Biochemist: The target is a DnaD domain-containing protein from Bacillaceae.

Target sequence: MEKLEDYICRLSSKGFRLGEEAIGFIYFGKQLTSAPDWIVNIALENTLKAQKRFDGGFYISLLETLVNGKVSNRKEANQLMKEHGLQVS

Starting minibinder: SKPELMALLEEARELIKIDEKLIVILGAVGNTEGHFTAKDYKTFFEALLRAIDAATTEEQYEKYSELARILRGWGKGFISRMQAKLSQ

This is the structural model for those sequences.
């Protein structure tokens, strides 16, 4: 599983340059929800896809949904997001 | 501890009131990618409140106290940046 730090670096190399404050919010959400890095990565990825920018409100809501749904893999996460209307096609 | 957490939350609530006032003044500035905004502060504060409302253990309260301190610091930083912009 890709670590959050490595995912953030990879996003920067792709042109999604996250500022210091956005990175702080990302880690805040991880600590608040006790989410493992792979879940945080999914929440961040789908936030950027859906909003075309880091939207803190979208991010934290999606993260809470994934954690509370106790998903075990990306397939389950995708299904849960679809059920909650959070999926971008 | 719970008493310390409640004191931090009361201080944070006052910061939110200041942020809401600044949102009205700076509404045209808009969000920029990677920047802390009043909306972001409020959204994360509300998420923290939901977590606190569900909390039942001292360990949870200790964790949320630390997060409340972090969030308060971000709020103060945001206010300082907005005050600096208004002085220009």
């Amino acid at each position: 599983m890709e670590k959050l730090e490595d995912y953030i670096c990879r996003l920067s190399s792709k042109g999604f340059r996250l500022g210091e404050e956005a990175i702080g919010f990302i880690y805040f959400g991880k600590q608040l929800t006790s989410a493992p890095d792979w879940i945080v990565n999914i929440a961040l990825e789908n936030t950027l896809k859906a909003q075309k920018r880091f939207d803190g409100g979208f991010y934290i809501s999606l993260l809470e949904t994934l954690v509370n749904g106790k998903v075990s893999n990306r397939k389950e996460a995708n299904q849960l997001m679809k059920e909650h209307g959070l999926q971008v096609s | 501890s719970k008493p310390e957490l409640m004191a931090l939350l009361e201080e944070a609530r006052e910061l939110i009131k200041i942020d809401e006032k600044l949102i009205v003044i700076l509404g045209a500035v808009g969000n920029t990618e990677g920047h802390f905004t009043a909306k972001d502060y409020k959204t994360f504060f509300e998420a923290l409140l939901r977590a606190i409302d569900a909390a039942t253990t001292e360990e949870q309260y200790e964790k949320y106290s630390e997060l409340a301190r972090i969030l308060r610091g971000w709020g103060k930083g945001f206010i300082s940046r907005m005050q600096a912009k208004l002085s220009q």

Structural biologist: Every structure and outcome here is a computed prediction, untested by experiment.

Biochemist: Does asparagine in place of the binder's Glu33 weaken the interaction?

Structural biologist: No, the predicted interaction is essentially unaffected, so the starting design remains our baseline. Glu33, on helix 2, only grazes the target's Arg53, and asparagine finds no lasting partner. The binder's His35 gains a hydrogen bond to the target's Glu21, without evident benefit.

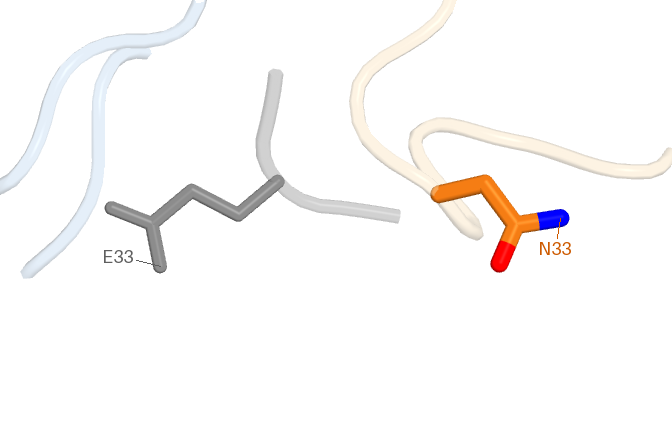
Asparagine (orange) in place of Glu33 (gray), with the old binder overlaid on the new pose and no target residue (otherwise blue) near enough to draw. Throughout, dashed lines are the polar contacts of just the one model drawn; some don't hold up in repeat predictions, and the text doesn't count them.

Biochemist: Would ordering methionine in place of Thr43, with phenylalanine in place of Leu71, give me a better binder?

Structural biologist: No, an equivalent one is predicted, and neither swap is kept. Position 43, on helix 2, still rests against the target's Gly57, and position 71, on helix 3, against its Phe28. Extra contacts from the binder's Phe36 and Tyr41 bring no net gain.

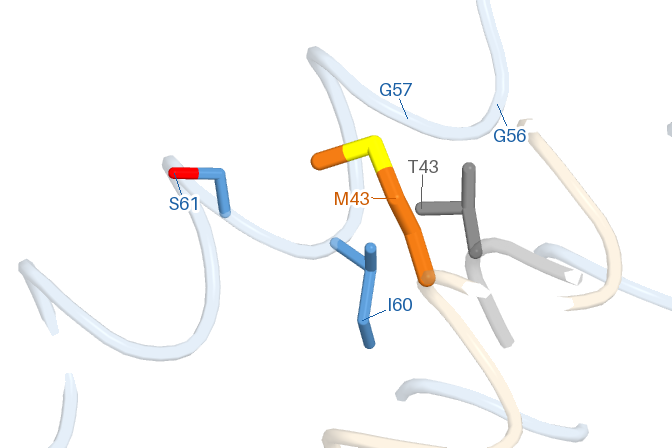
Methionine in place of Thr43, beside the target's Gly56, Gly57, Ile60 and Ser61.

Biochemist: How would you characterise the impact of serine in place of Gly34, plus phenylalanine in place of Leu48?

Structural biologist: The modelled bound state is destabilised. On helix 2, Gly34 has no steady partner and Leu48 just brushes the target's Leu32. The variant cannot be placed reliably, so contacts don't explain the loss.

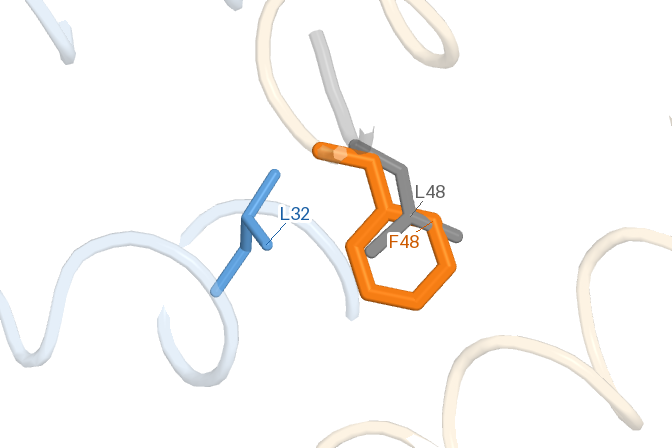
Phenylalanine in place of Leu48, near the target's Leu32.

Biochemist: Would moving to alanine in place of Thr43 improve our hit?

Structural biologist: Yes, a predicted improvement, and this becomes the baseline. Threonine presses against the target's Gly57, whereas alanine only skims Gly57 and Ile60. A small side chain may let the helices settle together, though the earlier pair containing methionine is tolerated, so size is probably not everything.

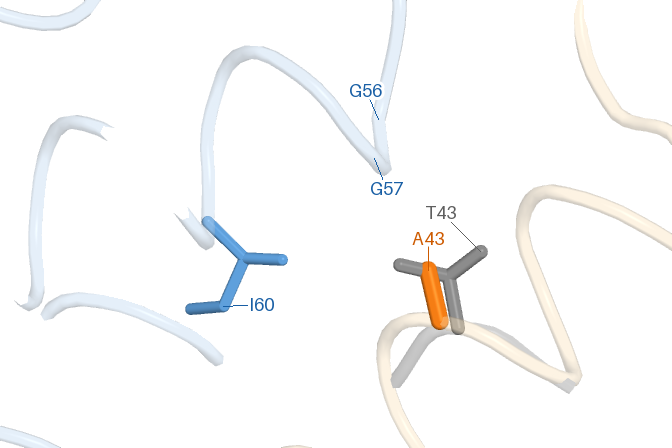
Alanine in place of Thr43, facing the target's Gly56, Gly57 and Ile60.

Biochemist: Does tryptophan in place of Lys63 weaken the interaction?

Structural biologist: Yes, the prediction is much weaker. Lys63, on helix 3, hydrogen-bonds to the target's Ser34 and Gln31 backbone. Tryptophan instead lies against its Phe28 and Gln31, and the pose shifts. Despite new contacts elsewhere, the binder's Phe44 loses the target's Gly56, Tyr59 and Ile60, suggesting that lysine helps hold the binder in register.

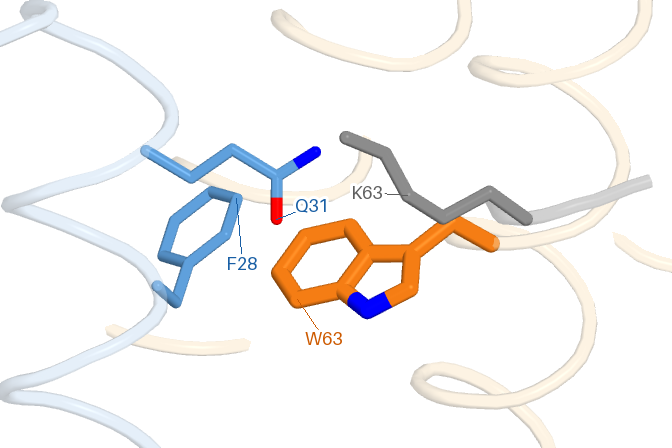
Tryptophan in place of Lys63 by the target's Phe28 and Gln31, with the old binder overlaid on the new pose.

Biochemist: Would I get a better binder by ordering threonine in place of Trp74?

Structural biologist: No, a worse one is expected. The broad ring of Trp74, on helix 3, covers the target's Gly24, Phe25 and Phe28, while threonine reaches only Phe25. The binder's Leu71 picks up that residue too, but probably cannot replace the lost coverage.

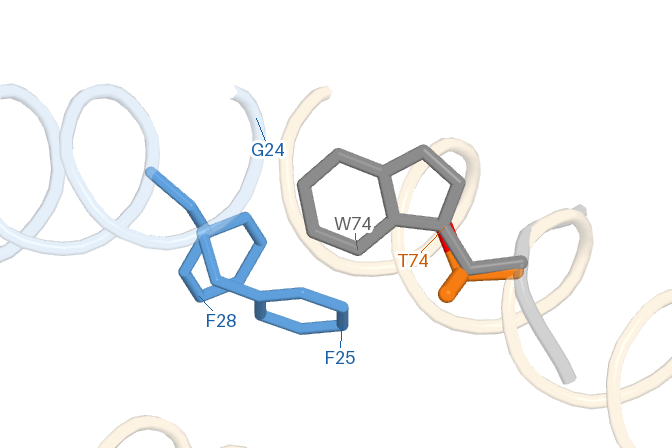
Threonine in place of Trp74, with the target's Gly24, Phe25 and Phe28.

Biochemist: What happens to the bound state with alanine in place of Phe44 and arginine in place of Trp74?

Structural biologist: It is predicted to be greatly destabilised, with no trustworthy pose. In the baseline, Phe44 on helix 2 nestles among the target's Phe25, Phe28, Gly56, Tyr59 and Ile60, sharing both phenylalanines with the binder's Trp74. Removing both rings plausibly strips the hydrophobic centre, though this step cannot apportion the damage.

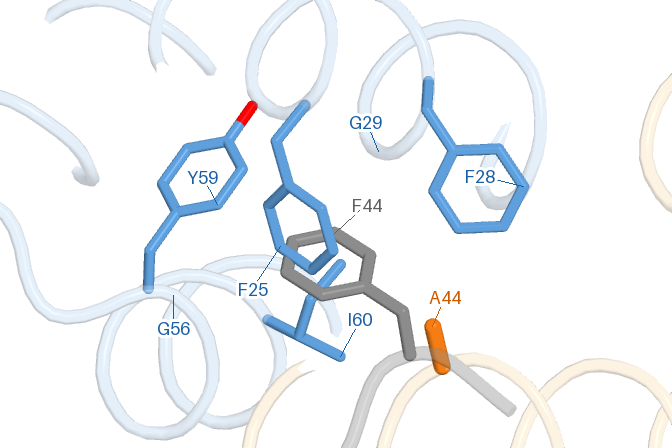
Alanine in place of Phe44, amid target residues including Phe25, Phe28, Tyr59 and Ile60.

Biochemist: Would adopting isoleucine in place of Leu67 improve our hit?

Structural biologist: No, it is a large predicted setback. Leu67, on helix 3, fits against the target's Phe28, Gln31 and Leu32, and isoleucine retains only Leu32. The two are equal in size, but isoleucine branches closer to the backbone, so shape appears to matter here.

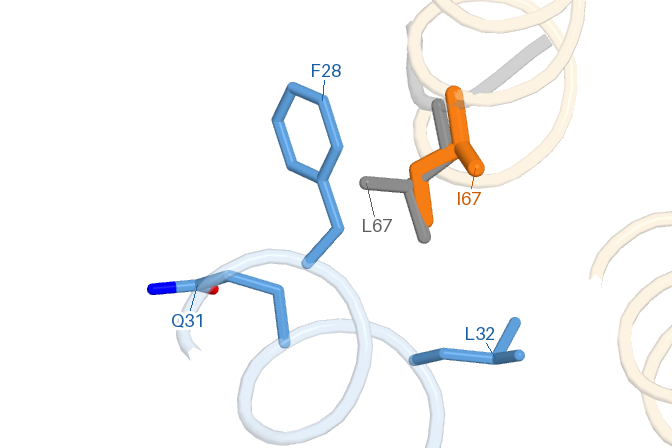
Isoleucine in place of Leu67, with the target's Phe28, Gln31 and Leu32.

Biochemist: Is the interaction weakened by asparagine in place of Arg50?

Structural biologist: Yes, the computed interaction weakens. Arg50, on helix 2, forms a salt bridge with the target's Glu64. Asparagine is short and neutral and makes no lasting contact, so the missing charge pair is the likely cost.

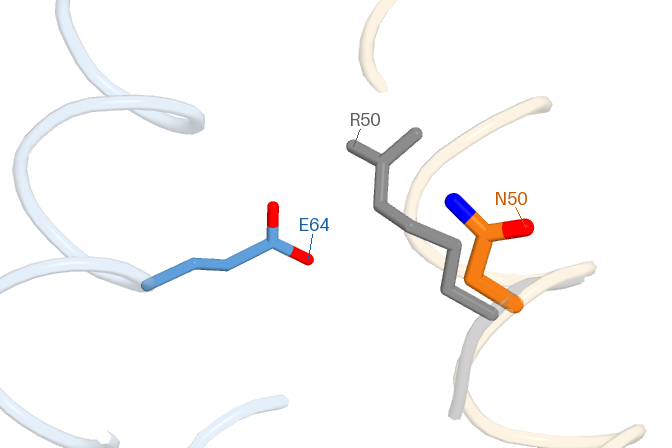
Asparagine in place of Arg50, with the target's Glu64.

Biochemist: Would ordering tryptophan in place of Phe44 give me a better binder?

Structural biologist: No, a worse one, by prediction. Tryptophan keeps most of phenylalanine's partners but trades the target's Gly56 for its Gly29, while the binder's Asp40 settles against that Gly56. The site seems to suit the smaller ring better.

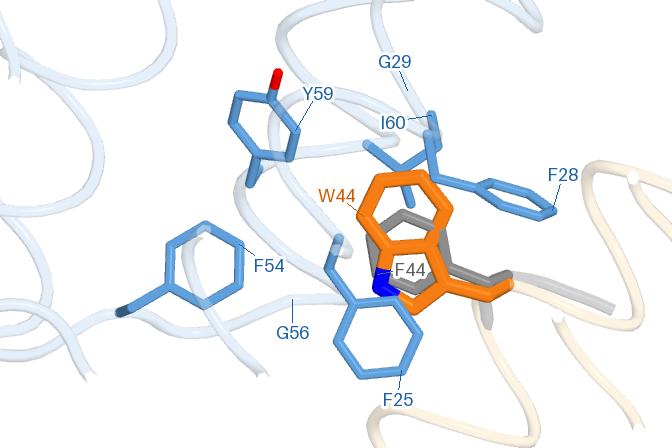
Tryptophan in place of Phe44, among target residues including Phe25, Phe28, Gly29 and Gly56.

Biochemist: How do proline in place of Phe44 and histidine in place of Arg81 affect the bound state?

Structural biologist: They destabilise it in the model. Proline reaches only the target's Phe25 and Phe28, and histidine loses the salt bridge from Arg81, on helix 3, to the target's Glu21. The binder's Asp40 also loses its hydrogen bond to the target's Gly56 backbone. Either swap could be responsible.

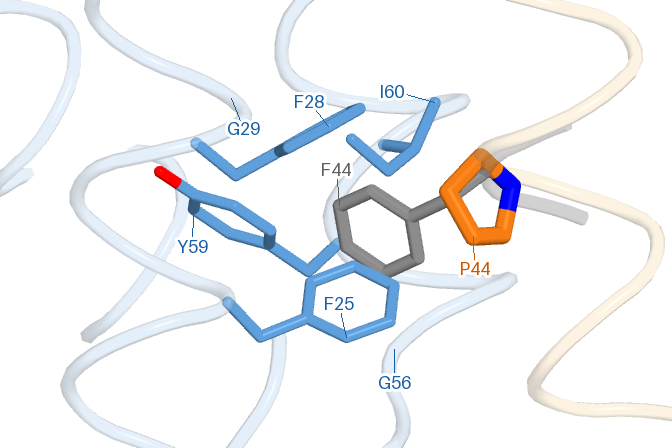
Proline in place of Phe44, with target residues including Phe25, Phe28 and Gly56.

Biochemist: Would histidine in place of Arg50 improve on the baseline?

Structural biologist: No, a setback is predicted. Like asparagine, histidine gives up the salt bridge to the target's Glu64 and finds no substitute. Being shorter than arginine and mostly uncharged, it probably lacks both reach and attraction.

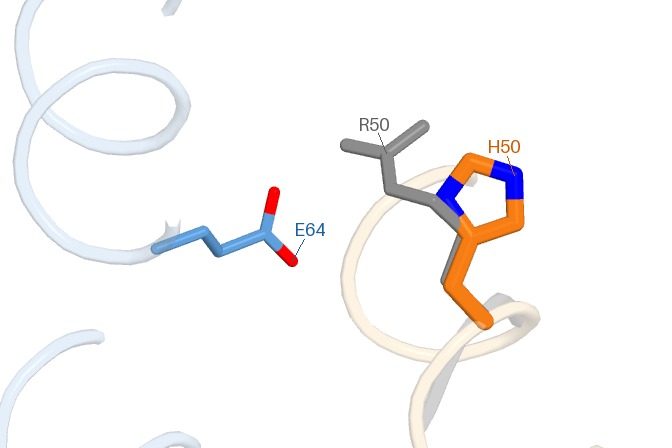
Histidine in place of Arg50, with the target's Glu64.

Biochemist: Do glutamine in place of Arg50 and alanine in place of Leu67 weaken the interaction?

Structural biologist: Yes, severely in the prediction, and no dependable pose emerges. This step removes both the charge facing the target's Glu64 and the bulk against its Phe28, Gln31 and Leu32. Both losses may contribute.

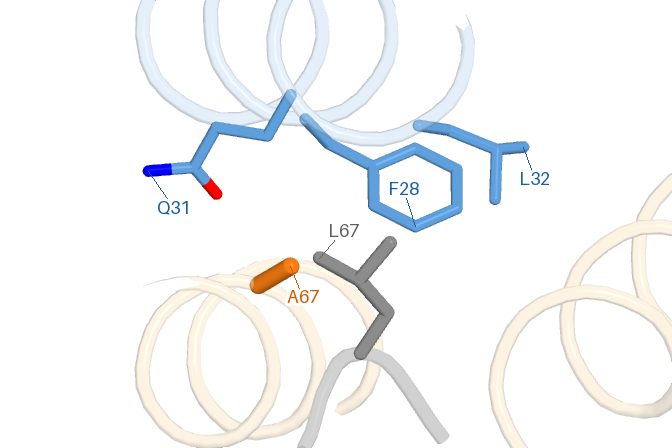
Alanine in place of Leu67, with the target's Phe28, Gln31 and Leu32.

Biochemist: Would isoleucine in place of Tyr64 be a better binder to order?

Structural biologist: No, it is expected to be far worse. Tyr64, on helix 3, leans on the target's Leu32, while isoleucine has no steady target contact. The ring may help bury that leucine, but this contact alone hardly explains so large a drop.

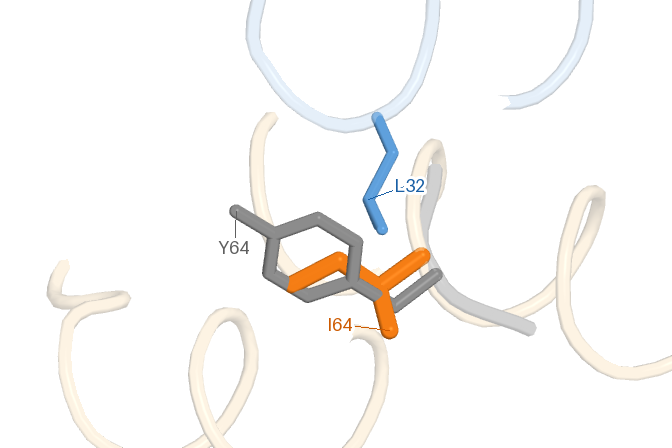
Isoleucine in place of Tyr64, with the target's Leu32.

Biochemist: How would you characterise the impact of tyrosine in place of Phe36, with alanine in place of Ser87?

Structural biologist: The modelled bound state is greatly stabilised, and both swaps join the baseline. On helix 2, Phe36 lies against the target's Phe25, whereas tyrosine meets Arg53 in a target loop. The binder's Trp74 also lets go of Phe25. Position 87, on helix 3, has no steady target contact before or after. A polar aromatic ring may suit arginine's flat, charged end, and alanine may steady the helix, but neither swap is tested alone.

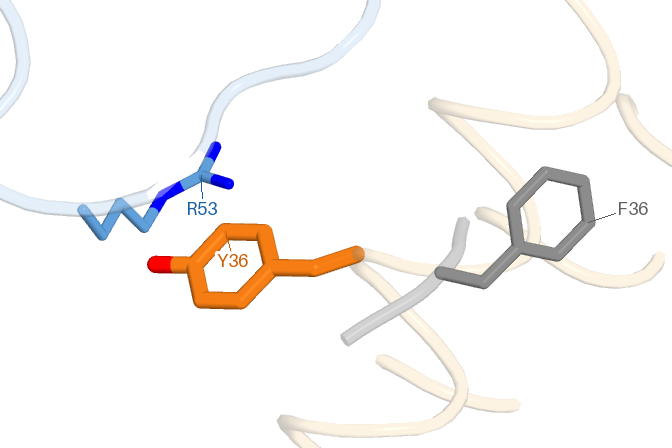
Tyrosine in place of Phe36 by the target's Arg53, with the old binder overlaid on the new pose.

Biochemist: Would switching to proline in place of Leu67 improve this hit?

Structural biologist: No, that is a computed setback. Proline keeps the target's Phe28 and Gln31 but loses Leu32, and the binder's Lys63 loses its hydrogen bond to the Gln31 backbone. As with isoleucine, partial coverage seems insufficient, and proline may also distort the helix.

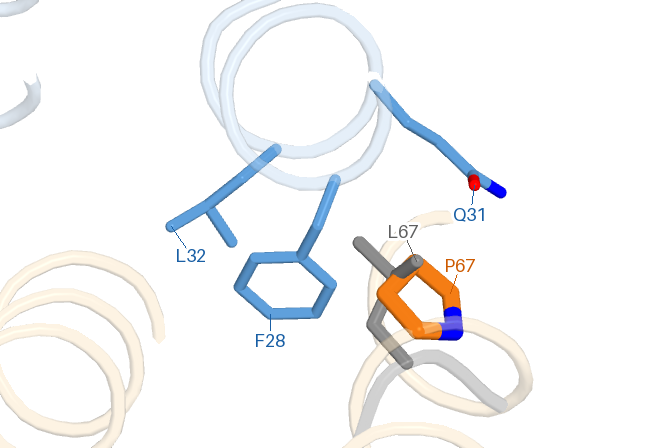
Proline in place of Leu67, with the target's Phe28, Gln31 and Leu32.

Biochemist: Do methionine in place of Lys63 and asparagine in place of Arg81 weaken the interaction?

Structural biologist: Yes, predicted binding falls sharply, leaving the pose uncertain. In the baseline, Lys63 touches the target's Leu32 and hydrogen-bonds to its Gln31 and Ser34, while Arg81 pairs with its Glu21. Methionine's side chain cannot donate those bonds and asparagine has no charge, so two polar anchors probably go together.

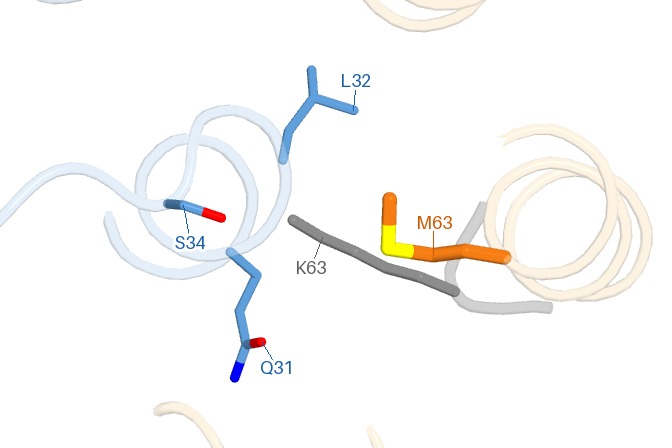
Methionine in place of Lys63, with the target's Gln31, Leu32 and Ser34.

Biochemist: Would ordering leucine in place of Asp40 and aspartate in place of Phe44 give me a better binder?

Structural biologist: No, a far worse one is predicted. Asp40, on helix 2, touches the target's Phe25 and bonds to its Gly56 backbone, though near its like-charged Asp55. Leucine exchanges that bond for packing against the target's Ala22, Phe25 and Phe54. Aspartate at 44 keeps only the target's Phe25 and Phe28, and the binder's Trp74 leaves the target's Gly24 and Phe28 for Glu21. Putting a charge in a hydrophobic site is plausibly costly, but the swaps' effects cannot be separated.

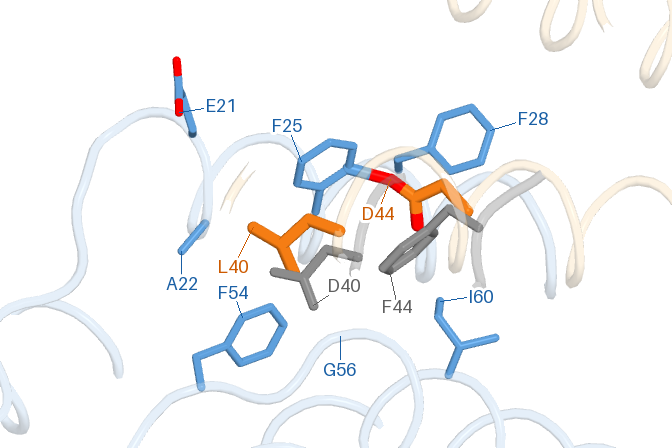
Leucine in place of Asp40 and aspartate in place of Phe44, with target residues including Ala22, Phe25, Phe28 and Phe54.

Biochemist: Which design ranks best overall?

Structural biologist: The one with alanine in place of Thr43, tyrosine in place of Phe36 and alanine in place of Ser87. It is predicted to be far better than the start, with a confidently modelled interface.

Its sequence: SKPELMALLEEARELIKIDEKLIVILGAVGNTEGHYTAKDYKAFFEALLRAIDAATTEEQYEKYSELARILRGWGKGFISRMQAKLAQ

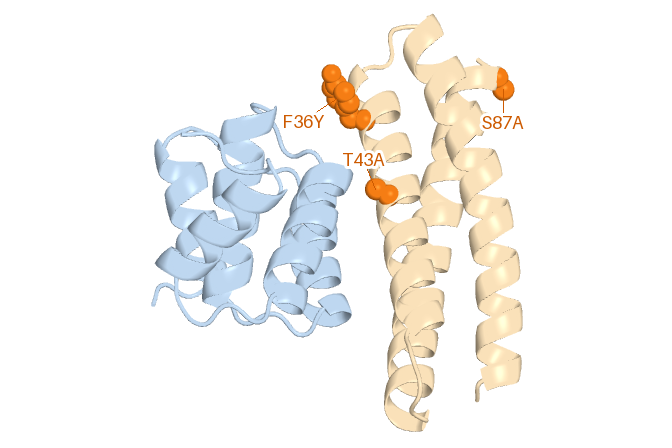
The whole final complex, with the target pale blue, the binder pale orange and side chains that differ from the start as orange spheres.

Biochemist: What does this target want from a binder?

Structural biologist: The predictions favour closely fitted hydrophobic cover for the target's Phe25, Phe28 and Leu32. On the binder, that means phenylalanine at 44, tryptophan at 74, leucine at 67 and tyrosine at 64.

Around that centre, they favour long, positive side chains: arginine at 50 for the target's Glu64, and lysine at 63 for its Gln31 backbone and Ser34. Arginine at 81, facing the target's Glu21, probably helps too, though it only changes alongside other swaps. Alanine is preferred at 43, opposite the target's Gly57, and tyrosine at 36 is favoured together with alanine at 87.

They disfavour shrinking the central rings, putting tryptophan at 44 or 63, and giving up the polar anchors. Prolines in the contact helices also fare poorly, as does isoleucine at 64 or 67, where being hydrophobic is apparently not enough without the matching shape.